Target, a DUF503 domain-containing protein from unclassified Candidatus Aminicenantes: MVIGLLLLDLHLPYARSLKDKRRELNRIRDRVRKKFNAAYAELDFQETWQRSRIGIVTLNNQRSMVEAQLQAVLRDVEQSFNGETVVADLLYY

Starting nanobody, numbered sequentially: QVQLVETGGGLVQPGGSLRLSCTASGFTIKDSTGTWYRQAPGKQRELVAVIFASGGSTNYTDSVRGRFTISRDNTKNMVYLQMNSLKPEDTAVYYCNVGSSESWGQGTQVTVSS

Predicted structure:
């Protein structure tokens, strides 16, 4: 069994309200849950308009599947998110 | 048994360069993500750079983007970190990881001081 955890720092330079931020994060959450076998949570900066930290976790019996899934999640976020994405942490157990 | 050995650290002046190497033994790294972390005294370990197994895509923390380059050589079972334009705030022990996040090497000290 392999568990993968991807932590992302998201920077939303164009957000003008918490409502704008929530709309963007909801789009990411919905895409991740729809397209991937992964769980999503907002982990920090809930009260900050232009920043968020999100966590993505997945598991599989094959390490290569966990690796590929987290890479695919990151690529999807980078391509669909109007902002900057930084990998804050990436852990395998 | 997985073993990781970091080498290449040292004392360097601001603006200088170092190349860190990570040698893995006990498994083959070709299907594993490679990472470099660093930890300064009294601070939490922070991720510096990632290189994914497939396609070789990379990601960097903001403070090193454009200055550091992570790379891998699967035939030598090694991961590298090229560090350019070093700053005093880059001073830390640097650790690589390939495979499980439960196995760590001793790290290599990087000190940037004038």
């Amino acid at each position: 069994m392999v568990i993968g955890l991807l932590l992302l720092d998201l920077h939303l330079p164009y957000a003008r309200s918490l409502k704008d931020k929530r709309r963007e994060l909801n789009r990411i959450r919905d895409r991740v849950r729809k397209k991937f076998n992964a769980a999503y949570a907002e982990l920090d900066f809930q009260e900050t308009w232009q920043r968020s930290r999100i966590g993505i976790v997945t598991l599989n019996n094959q390490r290569s599947m966990v690796e590929a899934q987290l890479q695919a999640v990151l690529r999807d976020v980078e391509q669909s998110f109007n902002g900057e994405t930084v990998v804050a942490d990436l852990l395998y157990y | 048994q997985v073993q990781l050995v970091e080498t290449g650290g040292g004392l360097v002046q601001p603006g200088g360069s170092l190349r860190l190497s990570c040698t893995a033994s006990g498994f083959t790294i070709k299907d594993s993500t490679g990472t470099w972390y660093r930890q300064a005294p009294g601070k939490q370990r922070e991720l510096v750079a990632v290189i994914f197994a497939s396609g070789g895509s990379t990601n960097y923390t903001d403070s090193v983007r454009g200055r550091f380059t992570i790379s891998r050589d699967n035939t030598k079972n090694m991961v590298y970190l090229q560090m350019n334009s070093l700053k005093p705030e880059d001073t830390a022990v640097y650790y690589c990881n390939v495979g499980s996040s439960e196995s760590w090497g001793q790290g290599t000290q990087v000190t940037v001081s004038s």

All structures and binding effects here are predictions from modelled interfaces, not measurements.

Q: How is the nanobody's F52Y/S54Q mutant predicted to fare against the starting design?

A: Far worse. In the binder's CDR2, F52 rests against target Q71, L74 and L90, and the S54 backbone hydrogen-bonds to Q71. The mutant cannot be placed reliably. A hydroxyl may be unwelcome beside the leucines, but the swaps are not tested separately. The starting design remains the current lead.

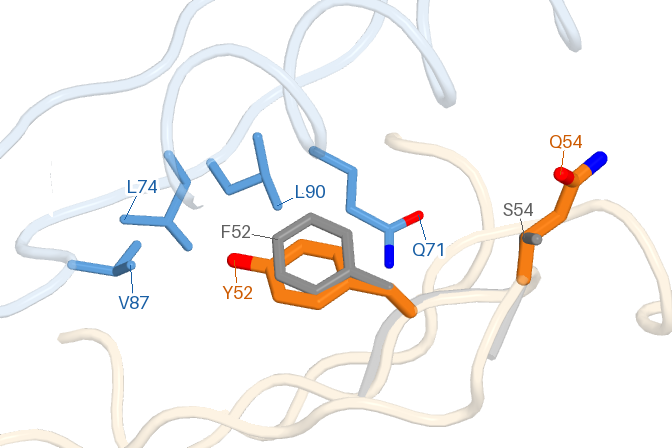
F52Y and S54Q overlaid on the earlier pose, with old side chains gray, new ones orange, and target Q71, L74, V87 and L90 blue. Each close-up shows one of several predicted models, with close polar atoms joined by dashes; a bond that most other predictions lack is treated as absent in the text.

Q: True or false: S54T with S57Y would boost predicted affinity.

A: True, it rises. In CDR2, S57 offers a hydrogen bond to target Q71, whereas Y57 lies along helical Q71, L74, R75 and E78 and hydrogen-bonds to E78. Binder T54 only grazes Q71, losing the backbone bond, while binder N59 gains a bond to the target's T85 backbone. The ring's broad coverage probably explains the gain. Both swaps enter the current lead.

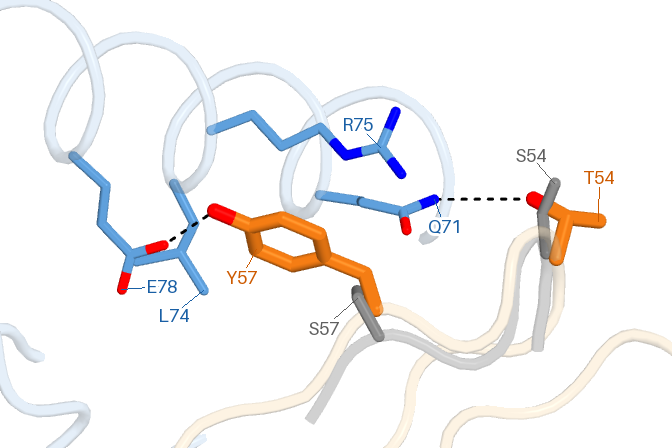
S57Y and S54T beside target Q71, L74, R75 and E78.

Q: Is predicted binding preserved in the F52N/G99D mutant?

A: No, it is greatly reduced, and no dependable pose emerges. Asparagine is small and polar for the leucine patch under binder F52. In CDR3, aspartate may restrict G99, whose backbone bonds to target R63. Neither swap is kept.

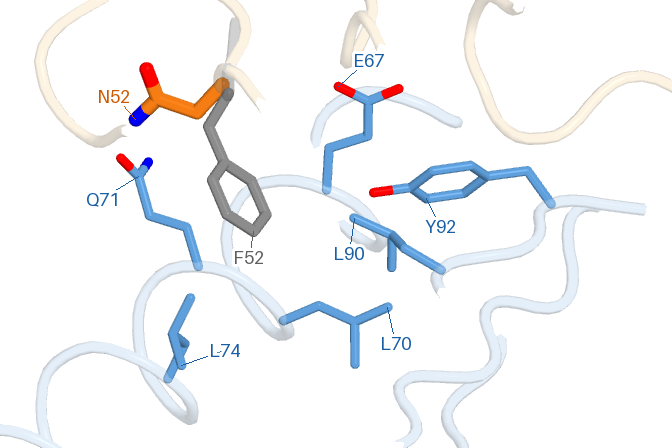
F52N overlaid on the earlier pose near target Q71, L74 and L90.

Q: Does predicted binding get worse or better with T33A and G34M?

A: Better, most likely. In CDR1, T33 hydrogen-bonds to target E67 and Y92 and leans on Y92. A33 keeps the backbone bond to E67 and nestles against that residue. Position 34 makes no steady contact before or after.

Binder A53, V98 and G99 gain backbone bonds to target E67, R63 and Y92 respectively, while binder Y37 and V50 lose contacts with target L90, and binder S101 slips from target L91. The loops may seat more closely, though either swap could be responsible. This mutant becomes the current lead.

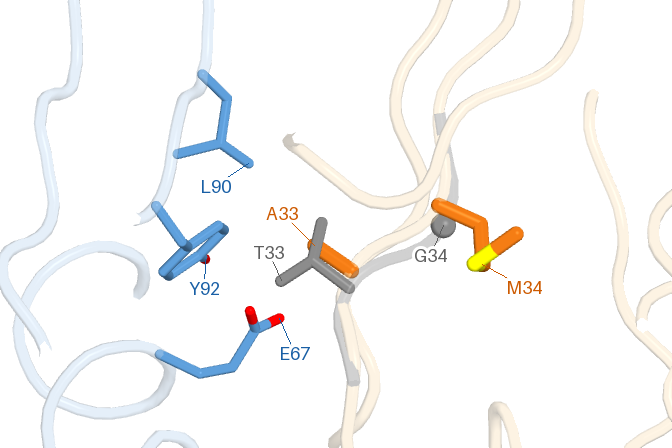
T33A and G34M with target E67, L90 and Y92.

Q: What is the predicted effect of N59L with S101D?

A: Strongly unfavourable, with no trustworthy pose. In CDR2, N59 hydrogen-bonds to target E78 and the backbone of strand residues T85 and V87. Leucine's side chain cannot make such bonds, a likelier cause than the swap at CDR3's S101, which only brushes target L91.

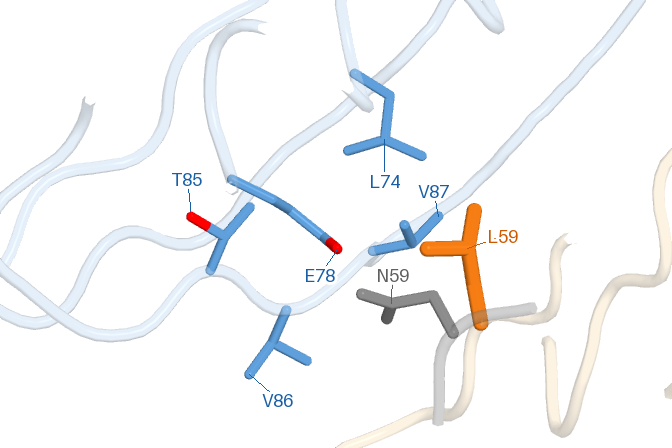
N59L among target E78, T85, V86 and V87.

Q: How does Y57G/N59S compare with the current lead in the predictions?

A: It fares far worse. Binder G57 merely skims target Q71, and S59 touches V87 without asparagine's hydrogen bonds. The salt bridge from framework R65 to target E84 also disappears. Shrinking both side chains seems to loosen CDR2 from helix and strand alike.

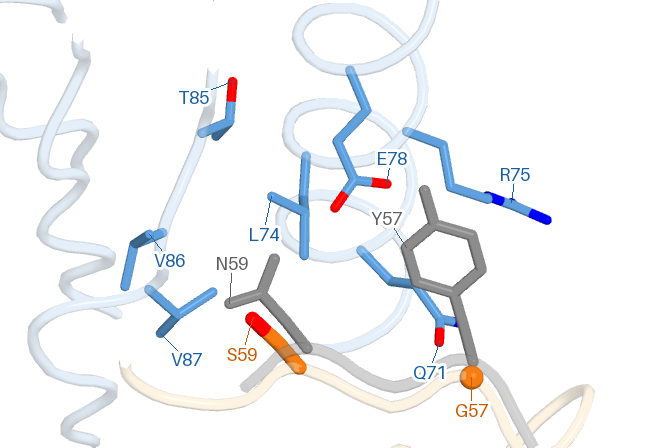
N59S and Y57G near target Q71, L74, E78 and V87.

Q: True or false: A33Y with G99D would raise predicted affinity.

A: False; it falls sharply, and the pose is uncertain. Binder A33 sits against target E67, where a ring may not fit. Binder G99 pairs backbone to backbone with target Y92, which an added side chain could disturb.

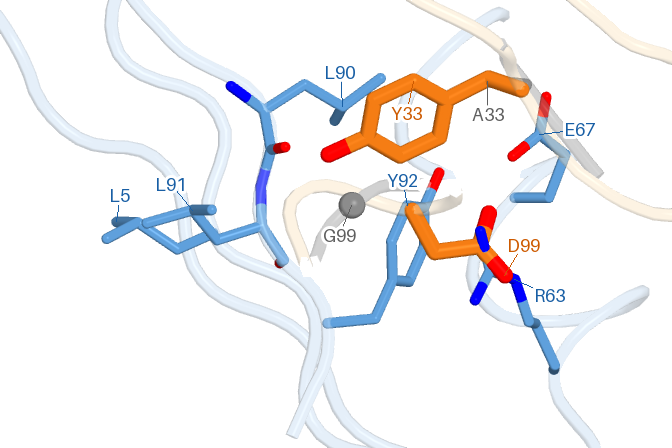
A33Y and G99D overlaid on the earlier pose near target R63, E67 and Y92.

Q: Is modelled binding preserved with Y57N and S101A?

A: No, it is reduced. Binder N57 still meets target Q71 but gives up L74, R75 and E78, and the binder's R65 salt bridge goes too. Position 101 stays marginal, so losing the ring is the likelier explanation.

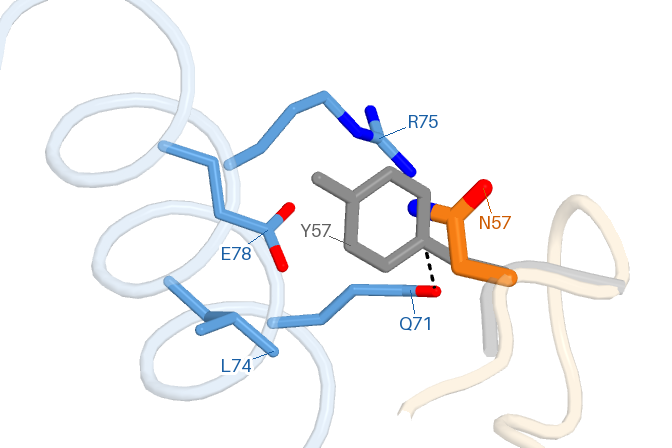
Y57N beside target Q71, L74, R75 and E78.

Q: Should we expect worse or better binding from D31Y with A53K?

A: Much worse, most likely, and the model finds no convincing placement. CDR1's D31 hardly reaches target E67, while CDR2's A53 binds it through the backbone. Lysine might seem suited to glutamate, but added bulk at either position could spoil this close approach.

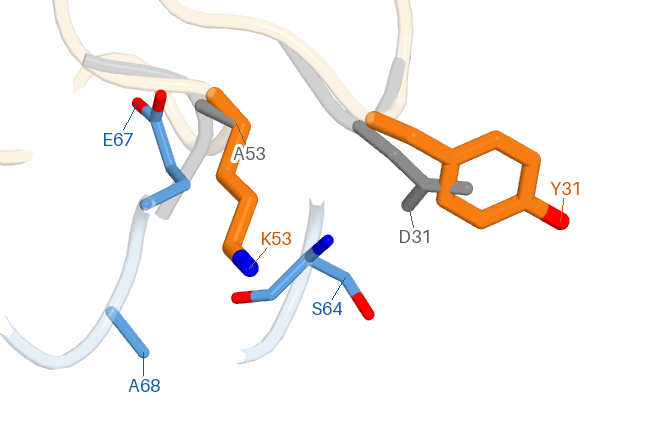
A53K and D31Y overlaid on the earlier pose near target S64, E67 and A68.

Q: Characterise the predicted effect of F52N with Y57H.

A: Very unfavourable, with the pose unresolved. The binder's two rings together cover the target helix from E67 to E78, along with strand residue L90. Smaller, more polar replacements probably leave too little hydrophobic contact.

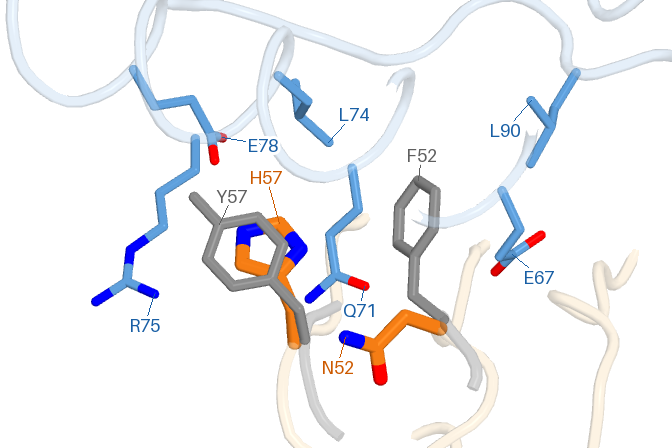
Y57H and F52N overlaid on the earlier pose near target Q71, L74, E78 and L90.

Q: How is S32E/Y57D expected to fare against the current lead?

A: Far worse, without a credible pose. CDR1's S32 lies at the fringe of target R63 and E67, and binder Y57 bonds to target E78. The swaps remove a ring and could each bring negative charge near a glutamate.

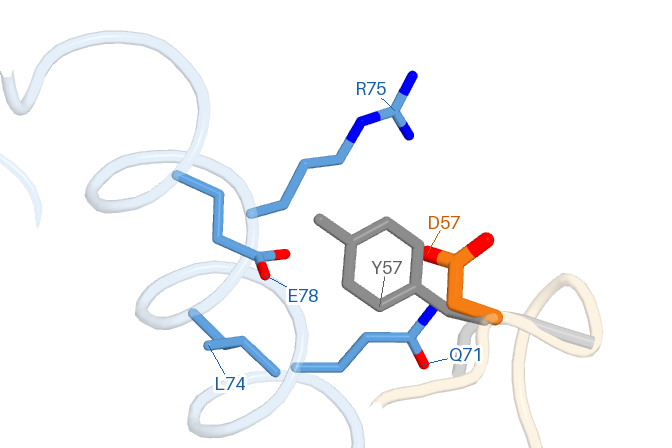
Y57D overlaid on the earlier pose near target Q71, L74, R75 and E78.

Q: True or false: N59L with G99R would strengthen predicted binding.

A: False; it weakens greatly, and no reliable complex emerges. Leucine again removes the binder's N59 side-chain bonds. Arginine at 99 could disturb the pairing with target Y92 or repel target R63.

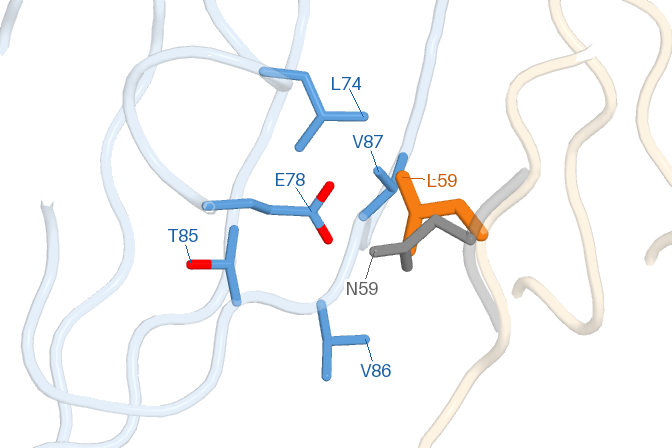
N59L overlaid on the earlier pose near target E78, T85, V86 and V87.

Q: Does predicted binding survive A33L with S100I?

A: It is greatly reduced. Binder L33 keeps alanine's contacts with target E67, and CDR3's position 100 trades a glancing touch on target L91 for contact with R63. However, binder A53 loses its E67 bond and F52 leaves target L90. Binder V50 shifts from target V87 to L90, and D62 meets target V86. The added bulk may displace CDR2.

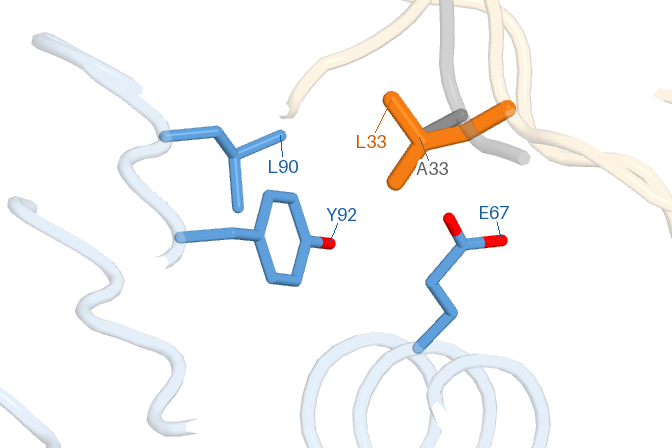
A33L with target E67, L90 and Y92.

Q: Is modelled binding worse or better with S32T and G99Y?

A: Worse, most likely. Binder position 32 remains peripheral. Y99 lies against target R63 and Y92 but loses glycine's backbone pairing with Y92. Binder V98 loses its R63 bond and framework L47 leaves target A88, although binder R65 gains a bond to the target's T85 backbone. The new contacts apparently cannot replace the old.

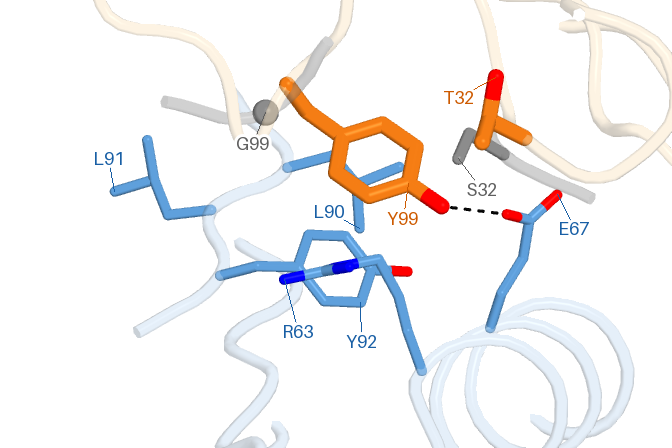
G99Y and S32T near target R63, E67 and Y92.

Q: What effect are A53D and N59D predicted to have?

A: Binding suffers badly. Binder D53 loses the backbone bond to target E67 and sits near its negative charge. D59 still touches target V87 but exchanges its hydrogen bonds for a similar mismatch with E78. The binder's R65 salt bridge is lost too. Repulsion is a plausible cause.

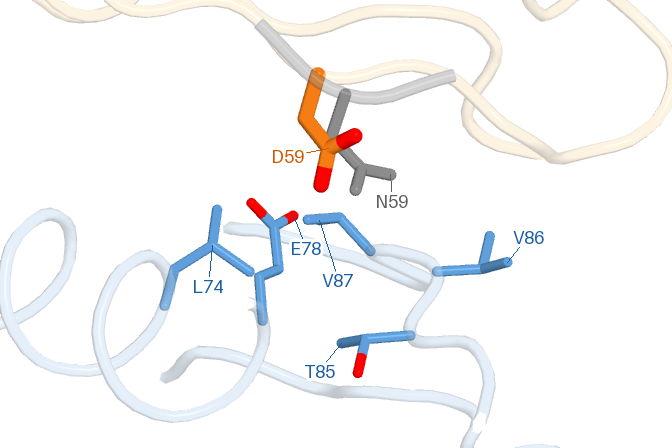
N59D among target E78, T85, V86 and V87.

Q: How does F52Y/Y57F fare against the current lead in the model?

A: Far worse, with no secure pose. Both binder rings remain, but position 52 gains a hydroxyl near target L74 and L90, while 57 loses the one suited to bonding with E78. Hydroxyl placement seems to matter, though either swap could dominate.

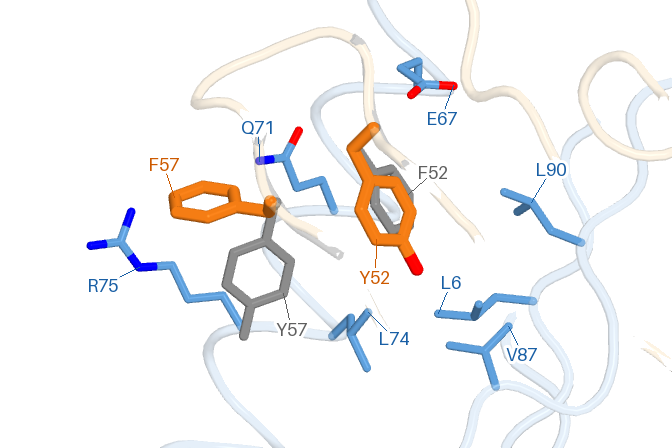
F52Y and Y57F overlaid on the earlier pose near target Q71, L74, R75 and L90.

The best design carries T33A, G34M, S54T and S57Y, has a confidently modelled interface, and is predicted to bind far better than the start: QVQLVETGGGLVQPGGSLRLSCTASGFTIKDSAMTWYRQAPGKQRELVAVIFATGGYTNYTDSVRGRFTISRDNTKNMVYLQMNSLKPEDTAVYYCNVGSSESWGQGTQVTVSS

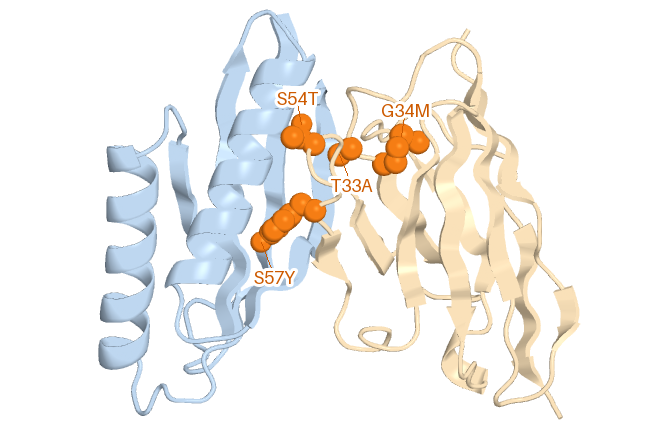
The final complex, with the target pale blue, the binder pale orange and changed side chains as orange spheres.

The predictions favour a binder that spans the target's helix and neighbouring strand. In CDR2, that means phenylalanine at 52 against target L74 and L90, tyrosine at 57 along the helix, and asparagine at 59 linking target E78 to the strand backbone. Small residues at binder 33, 53 and 99 appear to suit backbone bonding to target E67 and Y92. Framework Y37, L47 and R65 add support at target D89, A88 and E84.

Because the swaps come in pairs, these preferences are inferences. They argue against bulk at the close backbone contacts, acidic residues facing target E67 or E78, and giving up the binder's F52, Y57 or N59.